# Nanobody interactions with bacterial PurS

PurS is a subunit of bacterial phosphoribosylformylglycinamidine synthase, an enzyme of purine biosynthesis. The site examined here spans a helix and a neighbouring strand. No binder described was made or assayed; all structures and binding effects are computed.

Target sequence: MFEVKITINLKPTVNNPEGLTIKSSLESLGFSNLNSVRVGKNIIVKIDSDDKNEVILQVEEMCSKLLANPIIEQYEFDINQI

Starting nanobody: QVQLVESGGGLVQPGGSLRLSCAASGFTVEDAVMNWYRQVPGQGLEWVTSIALQGQKIYADSVKGRFTVSRDNPKSTVSLQMNSLKPEDTGVYYCMAYLIEEGGLIHWGQGTQVTVSS

A model of the two together, with the target as the first chain:
Amino acid sequence: MFEVKITINLKPTVNNPEGLTIKSSLESLGFSNLNSVRVGKNIIVKIDSDDKNEVILQVEEMCSKLLANPIIEQYEFDINQI
Amino acid sequence: QVQLVESGGGLVQPGGSLRLSCAASGFTVEDAVMNWYRQVPGQGLEWVTSIALQGQKIYADSVKGRFTVSRDNPKSTVSLQMNSLKPEDTGVYYCMAYLIEEGGLIHWGQGTQVTVSS
Repeated sequence: MFEVKITINLKPTVNNPEGLTIKSSLESLGFSNLNSVRVGKNIIVKIDSDDKNEVILQVEEMCSKLLANPIIEQYEFDINQI
Repeated sequence: QVQLVESGGGLVQPGGSLRLSCAASGFTVEDAVMNWYRQVPGQGLEWVTSIALQGQKIYADSVKGRFTVSRDNPKSTVSLQMNSLKPEDTGVYYCMAYLIEEGGLIHWGQGTQVTVSS
């Protein structure tokens, strides 16, 4: 069995409205030296397989079909056997 | 016929760097999950890194931040840049291709020796 930690972020050139809202709120709390705040997603998937290469292929497919929008987002993932 | 030939191994002092290369023939490197494994003395075969079809790079925890895998599709090569080398990195490094079109057939290179010693 593998645990896959998928990190999905907006591409640097894409505005991140949640990040902008958090930045504004932090400034209101007195954190005035912030250059930027950006927010992403962390998705953890447990896959019942003994073959790391099959898991790699499956995760690429999951990201391309559902988890990430390739126009505005980018992703990375790590795989650990459990 | 699928062939993988590793090169670039050698002797290096701790903290040094090496760049390994894997020359692939008989298939398109973009159609395989390309892997680096190593045989460390006194241990079994250890997975080091993979580069997936879409170029996603995955690393074992023991090499994260020190090793970088890359793929040059026109040259049909996969490279492993190894920085901040430690004695524990000593071993025979193997390139391995997992070919999807062949139903997940695995092809191994013959290996290249990396020795990290003062």

Numbering is sequential along each chain, without an antibody scheme. Each variant is built on, and compared with, the incumbent: the best design so far.

## CDR contacts along the helix

Isoleucine in place of the binder's Tyr98, in CDR3, gives a large predicted loss. Tyrosine hydrogen-bonds to target Asp51 and lies against Asn53 and Leu57. Isoleucine lacks its reach and hydroxyl, which may explain why no reliable pose emerges.

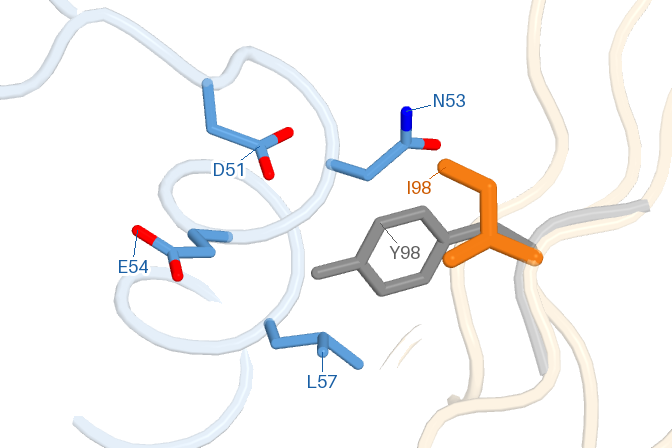
Isoleucine in place of Tyr98, overlaid on the earlier pose near target Asp51, Asn53 and Leu57, with the old side chain gray, the new orange and target residues blue. Only one of the repeated predictions is pictured each time, with dashes for its possible hydrogen bonds; only those that persist from model to model count as bonds in the text.

Alanine in place of Thr28 in CDR1, together with leucine in place of Ala52 in CDR2, is predicted to be beneficial. Binder position 28 makes no lasting contact either way, while position 52 trades target Glu60 for the hydrophobic Phe77. The pose shifts, and binder Tyr37 replaces Asn35 as hydrogen-bond partner to target Asn53. This variant cannot separate the swaps, and both enter the incumbent.

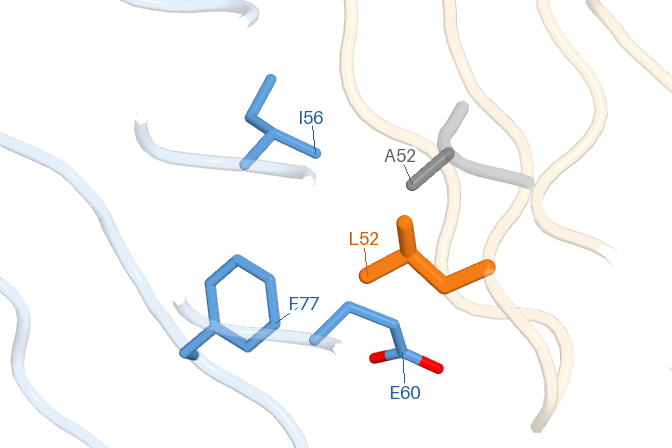
Leucine in place of Ala52, near target Ile56, Glu60 and Phe77.

With valine in place of Ile100 in CDR3, the nanobody is expected to be a much weaker binder. Isoleucine rests against target Glu60 and Glu61, and the shorter valine may cover their side-chain carbons less well. The variant has no dependable pose to confirm this.

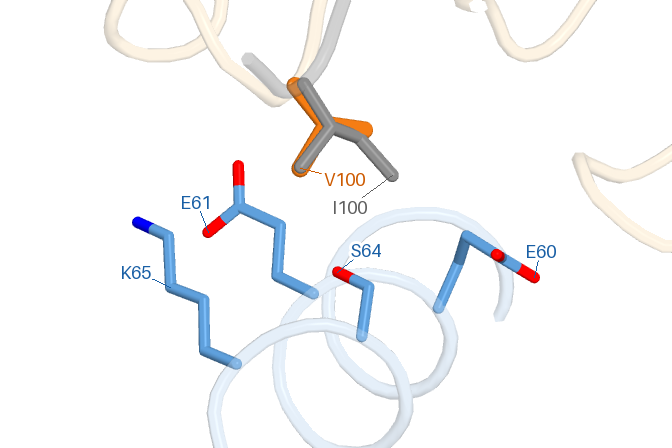
Valine in place of Ile100, near target Glu60 and Glu61.

Lysine in place of Ile106 in CDR3 produces a large predicted gain. Isoleucine has no persistent partner, whereas lysine forms a salt bridge with target Glu54, a plausible source of the gain on this acidic helix. Binder Leu52 also picks up target Glu60. Lys106 is carried forward.

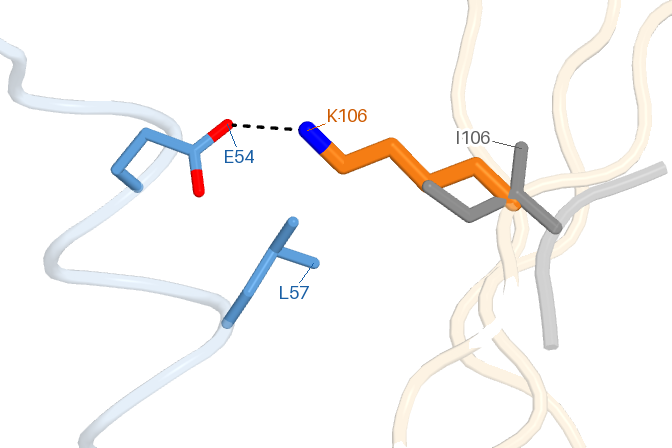
Lysine in place of Ile106, near target Glu54 and Leu57.

Alanine in place of the binder's Leu52 is predicted to be deleterious. It still touches target Phe77 but loses Glu60, and binder Gln54 loses its hydrogen bond to the backbone of target Glu73. This reversion shows that leucine contributes in its own right, probably by filling space between helix and strand.

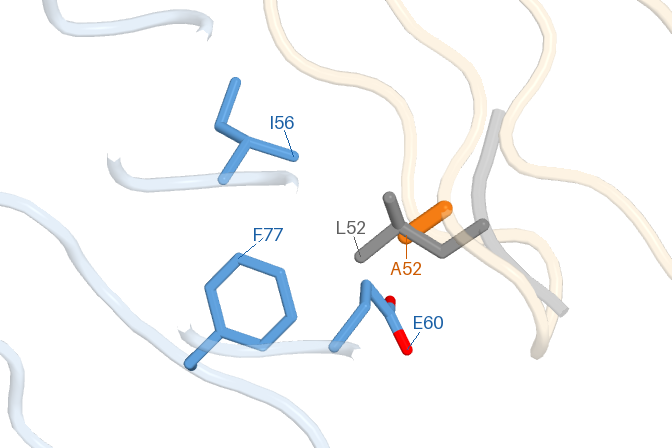
Alanine in place of Leu52, near target Ile56, Glu60 and Phe77.

## CDR2 at the strand

A large predicted loss follows from valine in place of the binder's Gln54. The glutamine hydrogen-bonds to the backbone of target Glu73 and Tyr75, which a nonpolar side chain cannot do; valine merely leans on Tyr75. Binder Leu52 and Leu53 also lose hold of target Glu60, suggesting that the glutamine steadies the whole loop.

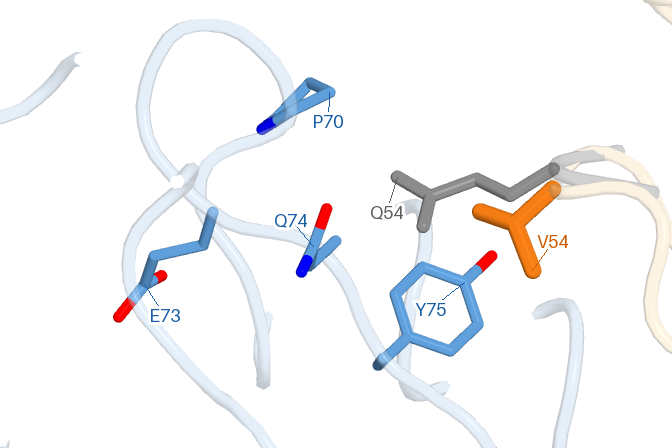
Valine in place of Gln54, near target Glu73, Gln74 and Tyr75.

Tryptophan in place of Gln54, combined with arginine in place of Gln56, is predicted to be strongly deleterious. In the incumbent, binder Gln56 extends the bonding along the strand, reaching the backbone of target Phe77 and lying against Glu76. The bulkier replacements may fit poorly here, but no credible pose is obtained and neither can be blamed alone.

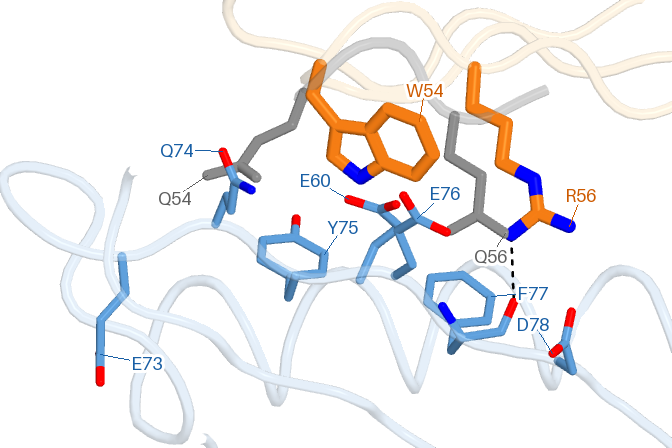
Tryptophan and arginine in place of Gln54 and Gln56, beside the target strand from Glu73 to Asp78.

## The helix around target Glu60

Proline in place of the binder's Ile100 is expected to make a weaker binder. It keeps target Glu61 but no longer reaches Glu60, and binder Leu52 and Leu53 lose that residue too. As with valine, insufficient reach is a possible cause.

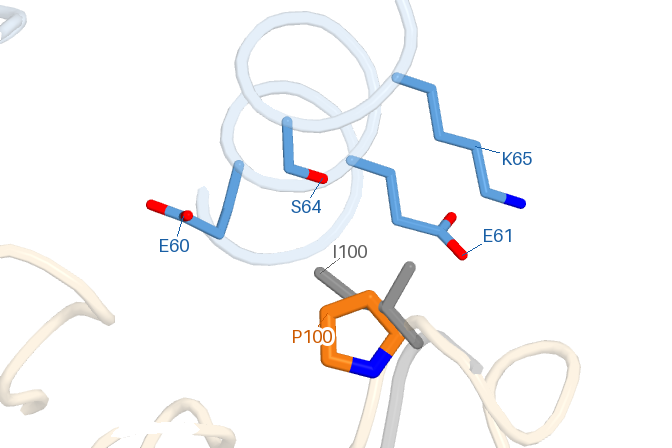
Proline in place of Ile100, near target Glu60 and Glu61.

For phenylalanine in place of Val33 in CDR1, the predicted loss is large. Valine sits against target Leu57 and Glu60, where an aromatic ring may not fit. Crowding remains an inference, since the variant's placement is uncertain.

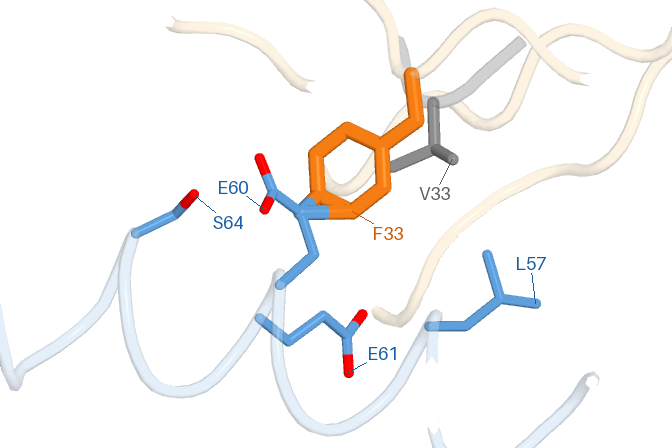
Phenylalanine in place of Val33, near target Leu57 and Glu60.

## The end of CDR2, between helix and strand

Phenylalanine in place of the binder's Ile58 yields a predicted gain. The ring retains target Ile56 and Phe77 and extends to Ile79, apparently covering this hydrophobic patch more fully. Binder Leu52 now also meets target Ile56, and binder Ile100 meets target Lys65. Phe58 joins the incumbent.

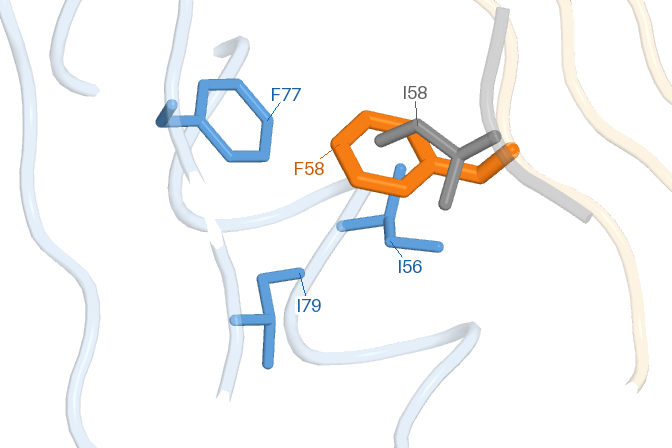
Phenylalanine in place of Ile58, near target Ile56, Phe77 and Ile79.

Histidine in place of the binder's Tyr59 is predicted to be neutral. Neither side chain engages the target consistently, so little change is unsurprising. The incumbent keeps tyrosine.

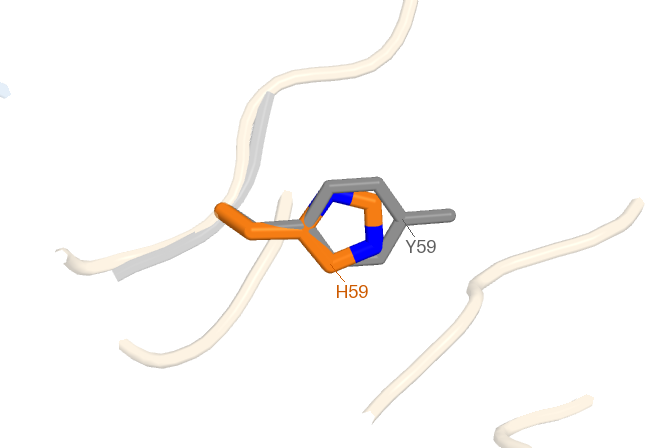
Histidine in place of Tyr59, with no target residue near enough to draw.

The variant with leucine in place of Phe58 is expected to be a weaker binder. Like the original isoleucine, leucine contacts target Ile56 and Phe77 but misses Ile79, and binder Leu52 again loses target Ile56. Hydrophobicity alone thus seems less useful than the ring's reach.

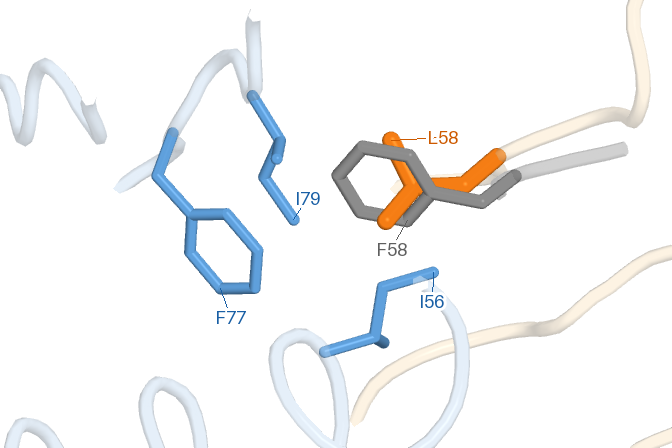
Leucine in place of Phe58, near target Ile56, Phe77 and Ile79.

## CDR3 and CDR2 across the site

Isoleucine in place of Tyr98, now in the current incumbent, gives a large predicted loss. Here tyrosine lies on target Leu57 and hydrogen-bonds to Glu61. Isoleucine preserves only the Leu57 contact, and binder Val33 and Ile100 lose target Glu60. The tyrosine probably helps seat its neighbours on the helix.

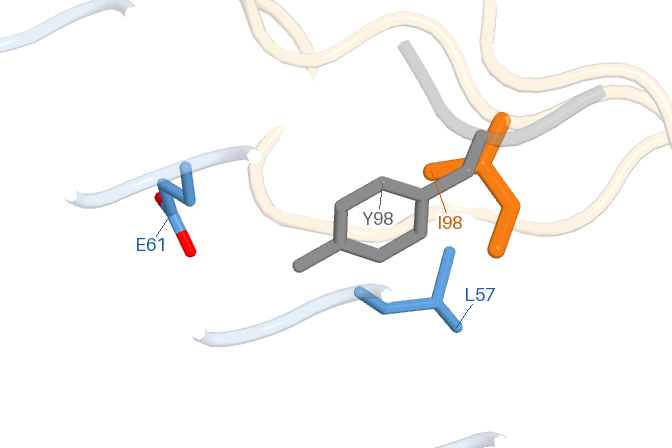
Isoleucine in place of Tyr98, near target Leu57 and Glu61.

Alanine in place of Gln56, with phenylalanine in place of Tyr59, is predicted to be deleterious. Alanine gives up the contact with target Glu76 and the hydrogen bond to the Phe77 backbone, while binder position 59 stays out of steady contact. The missing glutamine is the likelier cause, although it is not isolated.

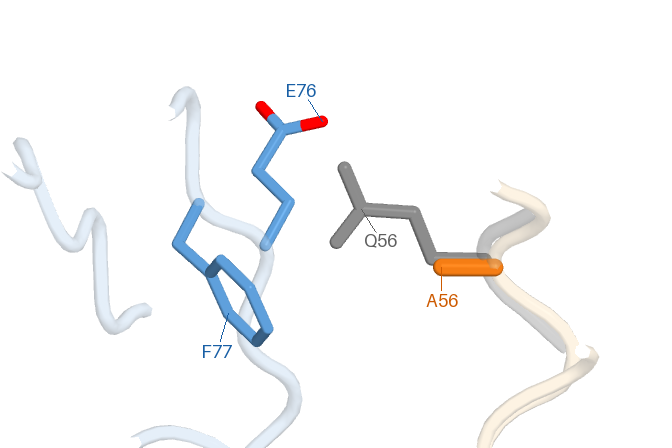
Alanine in place of Gln56, near target Glu76 and Phe77.

Methionine in place of Tyr98 and valine in place of Ile100 together bring a predicted loss. Methionine reaches target Leu57 and Glu61 but without the hydrogen bond; valine keeps target Glu61 and Lys65 but loses Glu60. The loss is milder than for valine alone in an earlier incumbent, a difference the contacts do not explain.

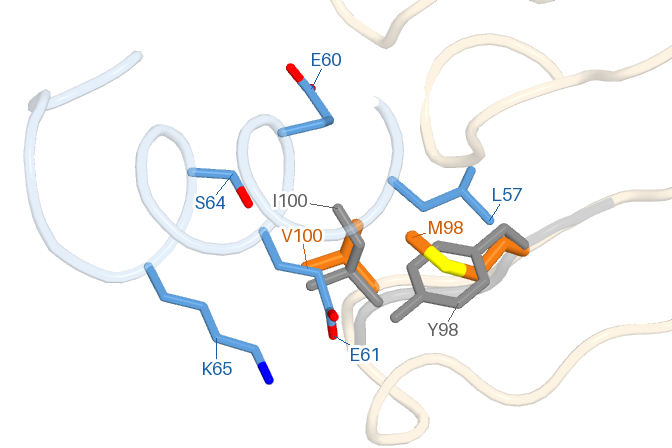
Methionine and valine in place of Tyr98 and Ile100, near target Leu57, Glu60, Glu61 and Lys65.

With asparagine in place of the binder's Lys106, the predicted loss is large. The salt bridge to target Glu54 disappears and the pose shifts, leaving asparagine against target Leu66 and hydrogen-bonded to the backbone of Leu66 and Ala68. These bonds do not appear to compensate, consistent with a positive charge helping to position the nanobody.

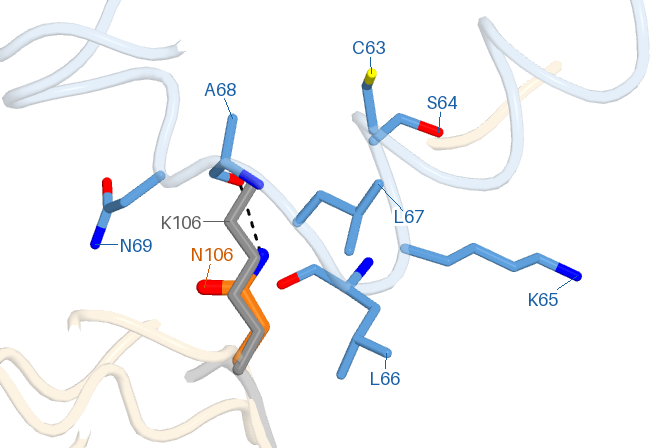
Asparagine in place of Lys106, near target Leu66 and Ala68, with the earlier binder overlaid on the new pose.

Serine in place of the binder's Leu52 is expected to give a weaker binder. Leucine spans target Ile56, Glu60 and Phe77, whereas serine only grazes Glu60. Binder Gln54 also loses its backbone partners on the strand. As with alanine, a small side chain seems to leave CDR2 less well supported.

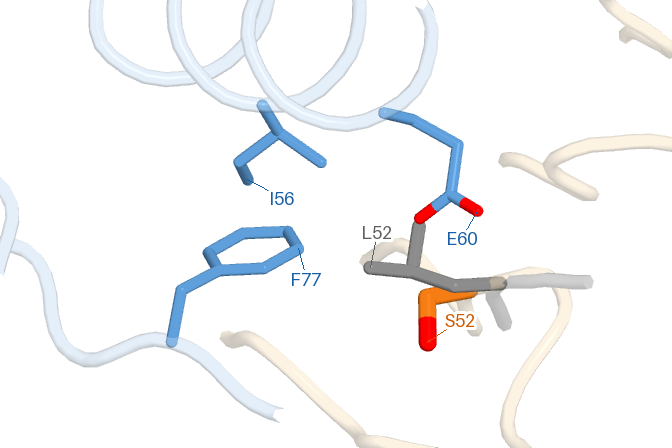
Serine in place of Leu52, near target Ile56, Glu60 and Phe77.

## The complete interface

The best design carries Ala28, Leu52, Phe58 and Lys106. It is expected to be a much stronger binder than the starting nanobody, and its interface is modelled with confidence.

Final sequence: QVQLVESGGGLVQPGGSLRLSCAASGFAVEDAVMNWYRQVPGQGLEWVTSILLQGQKFYADSVKGRFTVSRDNPKSTVSLQMNSLKPEDTGVYYCMAYLIEEGGLKHWGQGTQVTVSS

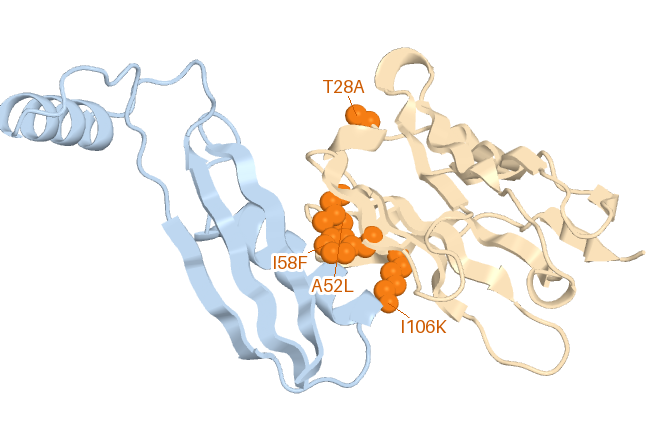
The final complex, with the target pale blue, the binder pale orange and side chains that differ from the start as orange spheres.

The predictions favor substantial hydrophobic side chains between the target's helix and strand: leucine at binder position 52 and phenylalanine at 58, which together cover target Ile56, Phe77 and Ile79. Along the strand, they favor hydrogen bonds to the backbone from binder Gln54 and, less certainly, Gln56.

On the helix, they favor a positive charge at binder position 106 opposite target Glu54, tyrosine at 98 spanning target Leu57 and Glu61, isoleucine at 100 reaching target Glu60, and a compact valine at 33. Binder position 59 tolerates histidine, and Ala28 has no demonstrated role.

The swaps to avoid, by these predictions, are those that shrink binder positions 52, 58 or 100, put an aromatic ring at 33, remove the hydrogen-bonding groups at 54 or 98, or neutralize 106.